Target, a 2Fe-2S iron-sulfur cluster-binding protein from an unclassified Microbulbifer: MEIQVKTREGESQSIEVESGSNLMQVLSEDFDVAGTCGGSASCGTCHIYLNATWTQILGEQTEDESYMLEALADMVEVRPGSRLACQITLCEEHCGLQLELAPEV

Starting antibody Fv, with heavy (HC) and light (LC) variable domains: VH: QVQLVQSGAEVRKPGASVKVSCKASGDTFTSSLISWVRQAPGQGLEWMGSILINLGLTAYAQKFQGRVTITADESTSTAYMELSSLRSEDTAIYYCARHNIHDLGLDSWGKGTLVTVSS VL: DIQMTQSPSTLSASIGDRVTITCRASEGIHFFLAWYQQKPGKAPKLLIYKADNLDSGAPSRFSGSGSGTDFTLTISSLQPDDFATYYCQQPIFEPYTFGGGTKLEIK

Predicted complex (target, then binder):
Amino acid sequence: MEIQVKTREGESQSIEVESGSNLMQVLSEDFDVAGTCGGSASCGTCHIYLNATWTQILGEQTEDESYMLEALADMVEVRPGSRLACQITLCEEHCGLQLELAPEV
Amino acid sequence: QVQLVQSGAEVRKPGASVKVSCKASGDTFTSSLISWVRQAPGQGLEWMGSILINLGLTAYAQKFQGRVTITADESTSTAYMELSSLRSEDTAIYYCARHNIHDLGLDSWGKGTLVTVSS
Amino acid sequence: DIQMTQSPSTLSASIGDRVTITCRASEGIHFFLAWYQQKPGKAPKLLIYKADNLDSGAPSRFSGSGSGTDFTLTISSLQPDDFATYYCQQPIFEPYTFGGGTKLEIK
Repeated sequence: MEIQVKTREGESQSIEVESGSNLMQVLSEDFDVAGTCGGSASCGTCHIYLNATWTQILGEQTEDESYMLEALADMVEVRPGSRLACQITLCEEHCGLQLELAPEV
Repeated sequence: QVQLVQSGAEVRKPGASVKVSCKASGDTFTSSLISWVRQAPGQGLEWMGSILINLGLTAYAQKFQGRVTITADESTSTAYMELSSLRSEDTAIYYCARHNIHDLGLDSWGKGTLVTVSS
Repeated sequence: DIQMTQSPSTLSASIGDRVTITCRASEGIHFFLAWYQQKPGKAPKLLIYKADNLDSGAPSRFSGSGSGTDFTLTISSLQPDDFATYYCQQPIFEPYTFGGGTKLEIK
């Protein structure tokens, strides 16, 4: 399946990903996404922005994710469409996902 | 079932603004993605913009950027579309419609609001 | 912007005919294609979502097919109620563009 990633430099790139993949792991392979927390929502290195459509499709932030994003708000812009990629498991319904990498913290 | 009830027809002069309302019945309004779609006389459908109600996240077609504002009031279950700097070409029926959360199809439509822009 | 091209723009057909309408996206939209029916003076009504899924309010004579860029709406046996204008739409890549429409008229 294919997703689109808008880099921190504003360039959009399409990448092929497998259903069942963790989004943070996918991003760490091809982009500057550190993924240091191992998927526990305890770091902000996998912070991404979603538009209205993908925010609706991917559903609500987890409780731990929301807490971490609130903590990040002092250091980086947190938008209503902010997510932590480590909290997202890709499936076939996510084909065509569009996301933007948030600035590094 | 969700019903979308739109405000009544409007007549405006060029350069004015108009604000159309879209009131939803049903208990899922706050999680809804609502689009505004217009149709000029004898023409096709044209997407103007959308709002994800609970987060206030908006998107706008570039053609309308700077002239359209889409908002919502959760307490009244109402979405609004305001179009400014009206031109005669803005004469159209303006629909609100709700995206299904899983498939994005516009599965509920208001009856439309006719906006006529004439001098 | 992704352009959605419908053909034909007008189609004349008789009751009982099998009717096919096509929609082409200028870029790949995967399976994210919806079909709508609109009768004069009425709001559009969803028929097909995700290219080939029939909406619960739509008659079983309607079907959709396709993926990527090329999509088809088929009416297996045309009924009097089916004379309307049909629109395709991709609802996934902003702006959420519609096709130009296909007006289905009685022959």

The site comprised a short target helix, Ala52 to Ile57, with nearby Asn51, Pro80, Cys95 and Gln98. Numbering runs sequentially along each chain, and residues not marked HC or LC are the target's. All structures and binding outcomes here were computed by a prediction model, not measured. Each mutant was compared with the template, the best design up to that point.

## Mutant 1

HC L55M, HC I101V and LC I92F replaced side chains resting on Pro80, Gln56 and Trp54, respectively. Predicted affinity fell sharply. No reliable binding pose emerged, so although all three stayed hydrophobic, the cause could not be traced.

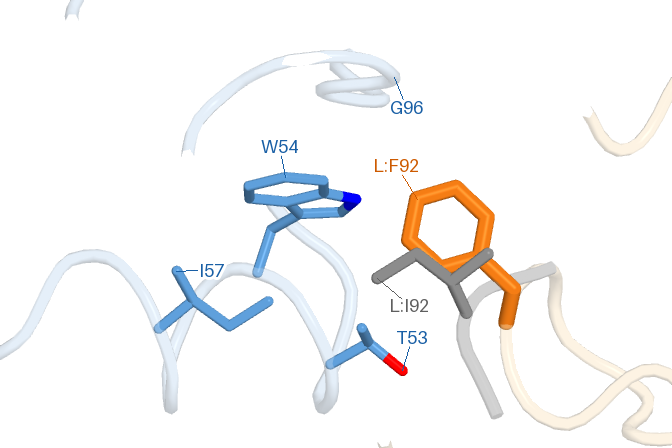
LC I92F near Trp54 and Gly96, with the old side chain gray, the new one orange and target residues blue. Here and below, any dashes link polar atoms that lie close in one sampled model; the text counts only contacts that most of the models share.

## Mutant 2

HC S32N changed a serine grazing Gln56, while LC E94D and LC Y96P replaced hydrogen-bond partners of Asn51 and Thr53. The set was predicted to be harmless, and the template stayed. LC Asp94 kept its bond, but LC Pro96, lacking a hydroxyl, made no stable contact. New hydrogen bonds from HC Ser31 to Gln56 and LC His30 to Glu2 may have compensated.

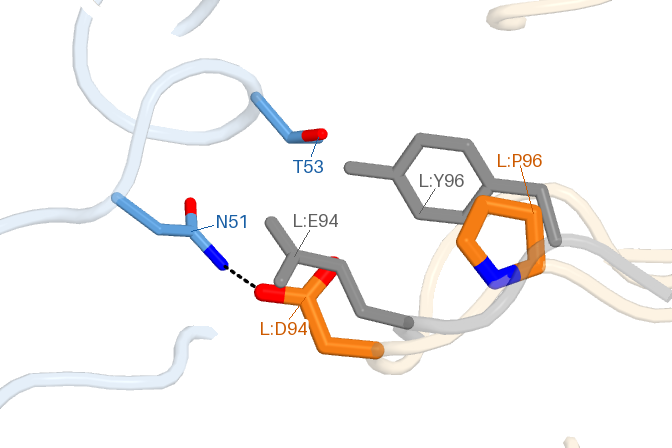
LC E94D and Y96P near Asn51 and Thr53.

## Mutant 3

HC L33H, HC N100L and LC E94T altered a leucine lying against Ala52 and Thr53, an asparagine brushing Gln56, and the glutamate bonded to Asn51. They were predicted to impair binding severely. The model could not place the antibody confidently. Possibly histidine was too polar beside Ala52, or threonine too short to reach Asn51.

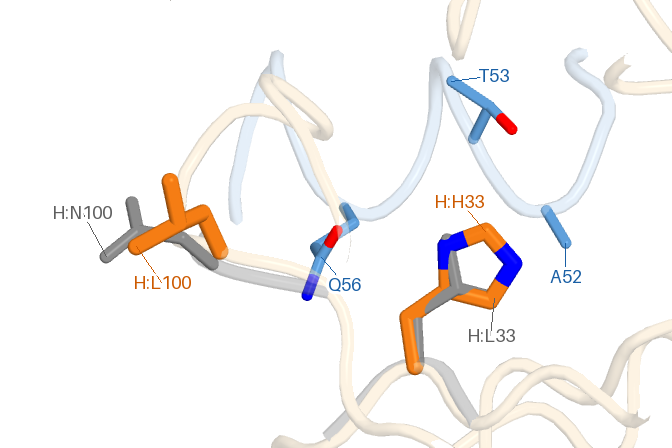
HC L33H and N100L, laid onto the template's pose, near Ala52, Thr53 and Gln56.

## Mutant 4

LC H30L replaced a histidine that sat against Cys95. Predicted affinity was much higher, and this mutant became the template. The leucine only skimmed Glu2 and Gly96, so its contacts did not explain the gain.

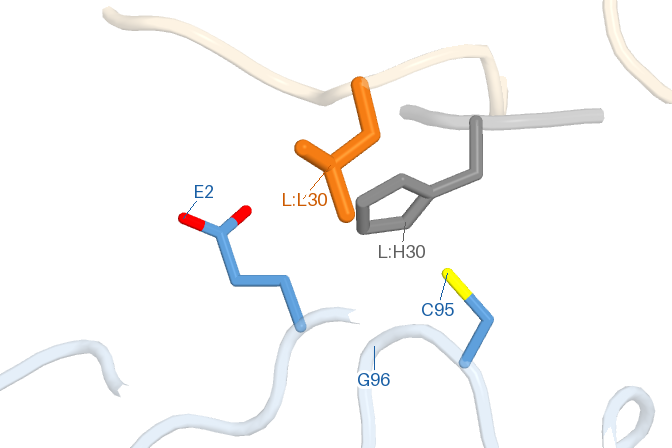
LC H30L near Glu2, Cys95 and Gly96.

## Mutant 5

LC F31V removed an aromatic ring that leaned on Cys95. Predicted affinity hardly moved, and the replacement was not kept. The smaller valine had no lasting target contact, suggesting that the ring had contributed little.

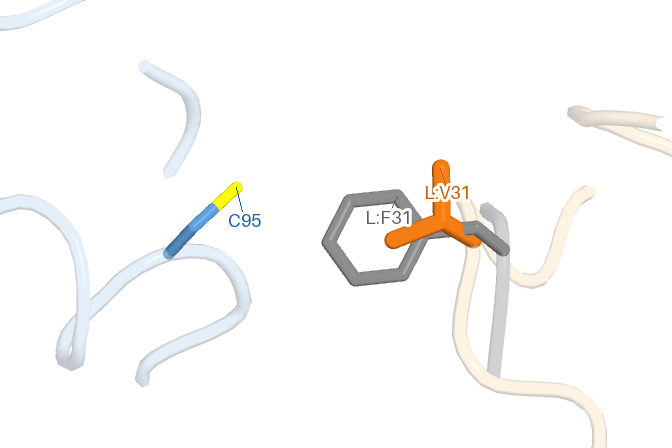
LC F31V near Cys95.

## Mutant 6

HC S32Y changed the serine skimming Gln56, and HC I101T an isoleucine against Gln56 and Ile57. LC I92L changed one that packed against Trp54 and bonded to Gln98 through its backbone. Together they were predicted to improve binding, and all entered the template.

LC Leu92 kept the backbone bond and settled against Gly96, as did LC Phe32. HC Thr101 still met Gln56 and HC Tyr32 only grazed it, while HC Ser31 lost its bond there. Glycine leaves its backbone open to close packing, so covering Gly96 may have helped, though no replacement could be credited individually.

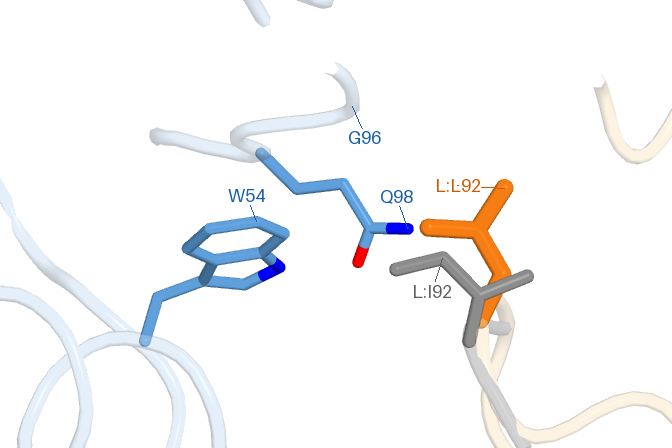
LC I92L near Trp54, Gly96 and Gln98.

## Mutant 7

HC L57F, LC L30M and LC L92Q replaced three leucines: one against Asn51 and Ala52, one brushing Glu2, Cys95 and Gly96, and one covering Gly96. Predicted affinity decreased steeply.

HC Phe57 spread onto Leu50, Thr55, Pro80 and Gly81, and LC Met30 reached Gly96. However, LC Gln92 kept only its backbone bond, LC Phe32 left Cys95, and LC Glu94 lost its bond to Asn51. The bulky ring may have displaced the neighboring interactions.

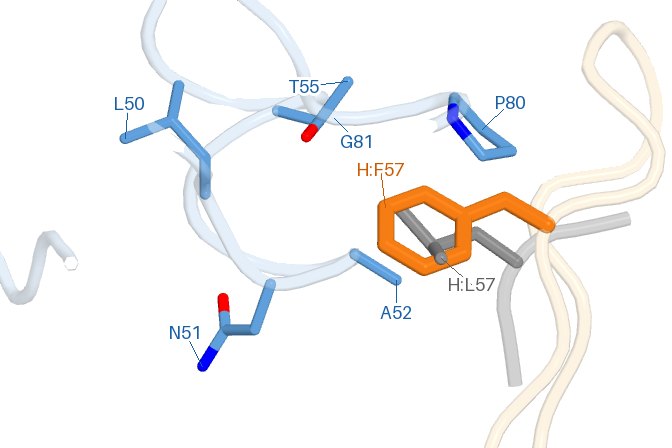
HC L57F near Asn51, Ala52, Thr55 and Pro80.

## Mutant 8

HC Y32R, L52R and L104F replaced a tyrosine grazing Gln56, a leucine against Thr55 and Gln56, and a leucine against Thr53 and Ile57. The combination was predicted to be very harmful. No dependable pose was found. Long, charged arginines may have fitted this uncharged helix poorly, although the larger phenylalanine could also have interfered.

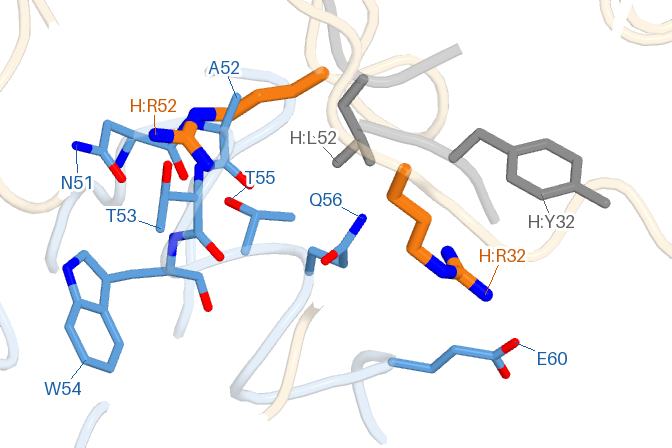
HC L52R and Y32R, laid onto the template's pose, near the target helix around Thr55 and Gln56.

## Mutant 9

HC L104Q changed only the leucine against Thr53 and Ile57. It was predicted to diminish binding. Glutamine touched the same residues, which pointed to chemistry as the cause: a polar amide probably gave up water without gaining a hydrogen-bond partner.

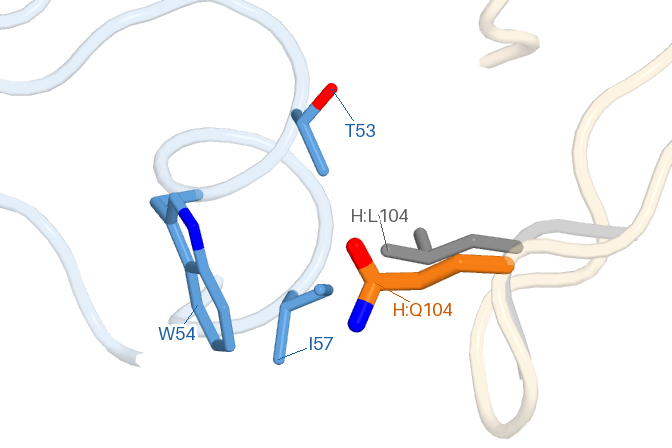
HC L104Q near Thr53, Trp54 and Ile57.

## Mutant 10

HC L33I changed a leucine against Ala52, Thr53 and Gln56, HC H102K a histidine brushing Glu93, and LC P91L a proline without stable target contact. Predicted affinity increased, and all three were carried forward.

HC Ile33 packed only against Ala52, and the other new residues made no persistent contact. Around them, HC Ser31 regained its backbone bond to Gln56, HC Leu52 shifted from Gln56 to Ala52, and HC Thr101 reached Thr53, while HC Leu104 left the helix. The benefit may have come indirectly, from reseated loops.

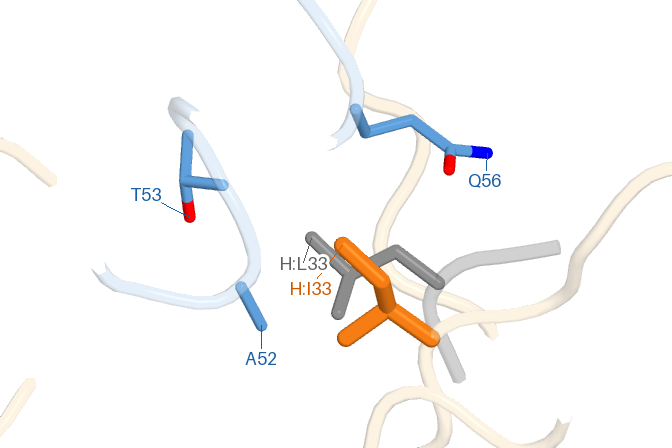
HC L33I near Ala52, Thr53 and Gln56.

## Mutant 11

HC N54S replaced an asparagine that did not consistently touch the target. Predicted affinity was essentially unchanged, and the template stood. Serine made no contact either, which probably explained the tolerance.

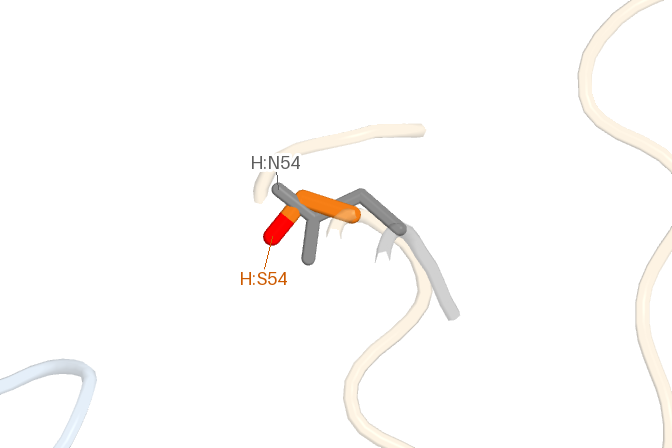
HC N54S, with no target residue close enough to draw.

## Mutant 12

LC L30V, F31Y and F93V changed a leucine skimming Glu2, Cys95 and Gly96, a phenylalanine skimming Cys95, and a phenylalanine lying on Gln98. Predicted affinity was lower. LC Tyr31 and LC Phe32 packed against Cys95, but the latter left Trp54, and the valines merely grazed Glu2 and Gln98. The shorter side chains probably covered too little surface.

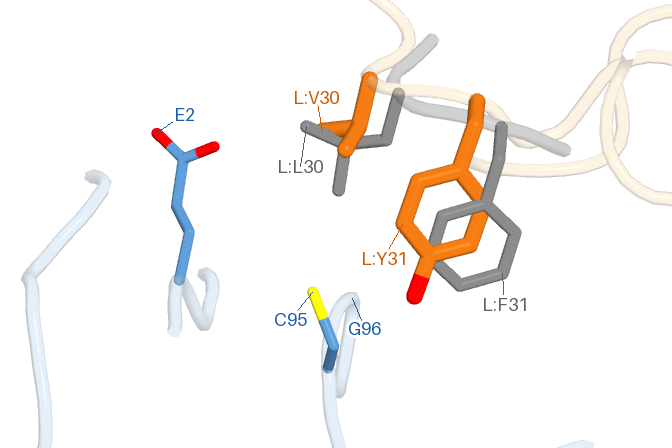
LC L30V and F31Y near Glu2, Cys95 and Gly96.

## Mutant 13

HC L57I altered the leucine against Asn51, Ala52 and Pro80, LC F93L the ring on Gln98, and LC E94Y the glutamate bonded to Asn51. The set was predicted to impair binding greatly.

HC Ile57 added Thr55, and LC Leu93 added Gln4. LC Tyr94 still touched Asn51 but bonded to Thr53 instead, while HC Thr101 lost Thr53 and Ile57, and LC Phe32 lost Trp54. The new contacts apparently could not offset these losses.

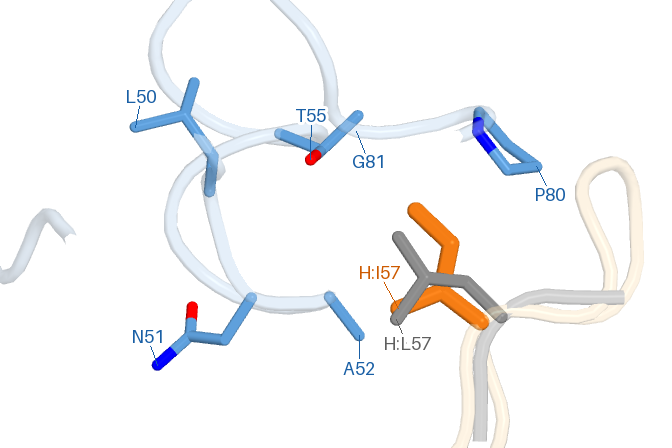
HC L57I near Asn51, Ala52, Thr55 and Pro80.

## Mutant 14

LC I29V shortened a side chain with no regular target contact. It was predicted to be neutral and was not adopted. Valine also stayed clear, and probably filled a similar structural role.

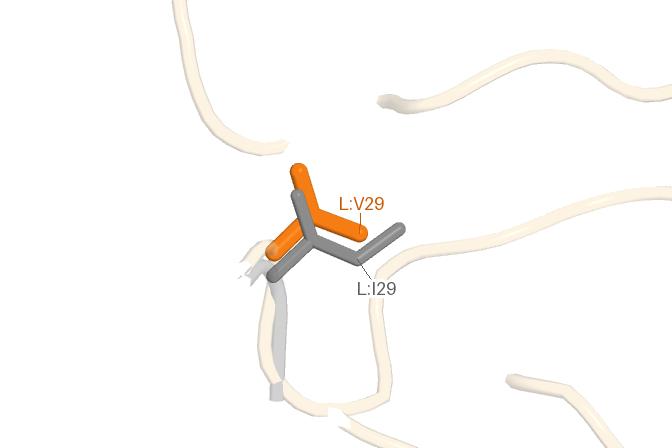
LC I29V, with no target residue close enough to draw.

## Mutant 15

HC I33R, HC L57Q and LC F32M replaced an isoleucine on Ala52, the leucine against Asn51, Ala52 and Pro80, and a ring covering Trp54 and Gly96. Predicted affinity dropped markedly.

HC Arg33 formed hydrogen bonds with Thr53 and Gln56, and HC Gln57 with Thr55 and the Leu50 backbone. LC Met32 only brushed Trp54 and Cys95, and HC Thr101 lost Thr53 and Ile57. The added bonds probably did not repay the cost of burying polar groups and losing aromatic packing.

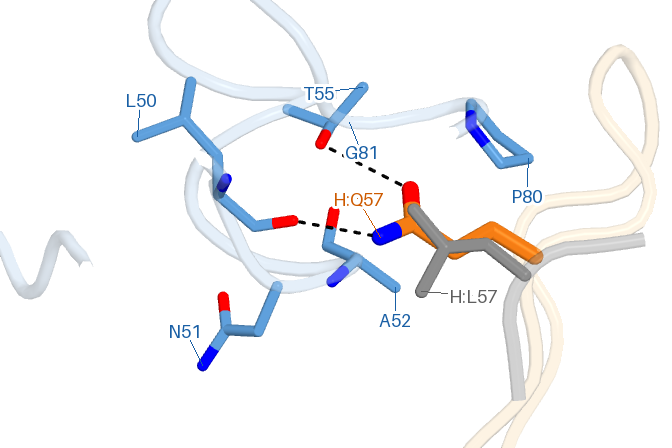
HC L57Q near Leu50, Ala52, Thr55 and Pro80.

## What the predictions favored

The best design was mutant 10, carrying HC S32Y, L33I, I101T and H102K with LC H30L, P91L and I92L. Its interface was modelled confidently, and its predicted affinity was far above the starting antibody's.

Its sequence: VH: QVQLVQSGAEVRKPGASVKVSCKASGDTFTSYIISWVRQAPGQGLEWMGSILINLGLTAYAQKFQGRVTITADESTSTAYMELSSLRSEDTAIYYCARHNTKDLGLDSWGKGTLVTVSS VL: DIQMTQSPSTLSASIGDRVTITCRASEGILFFLAWYQQKPGKAPKLLIYKADNLDSGAPSRFSGSGSGTDFTLTISSLQPDDFATYYCQQLLFEPYTFGGGTKLEIK

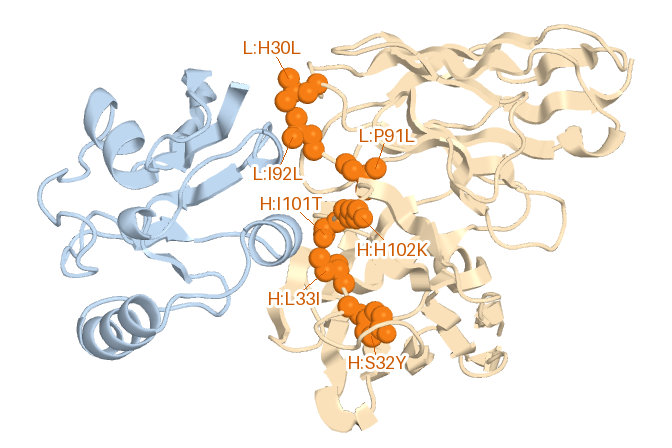
The final complex, with the target pale blue, the antibody pale orange and side chains differing from the start as orange spheres.

The predictions favored medium-sized aliphatic side chains over Ala52, Thr55 and Pro80, supplied by HC Ile33, Leu52, Leu55 and Leu57, with the small HC Thr101 against the helix. LC Phe32 and Leu92 covered Trp54 and Gly96, and LC Phe93 lay on Gln98. Hydrogen bonds ran from LC Glu94 to Asn51, from LC Tyr96 to Asn51 and Thr53, and from the HC Ser31 and LC Leu92 backbones to Gln56 and Gln98. Single replacements favored leucine over histidine at LC 30 and over glutamine at HC 104.

The predictions argued against charged, strongly polar or bulkier residues at HC 33, 52 and 57, against losing the rings at LC 32 and 93, and against giving up an acidic residue at LC 94, although this evidence came from combined replacements. Additional contacts alone did not ensure higher predicted affinity.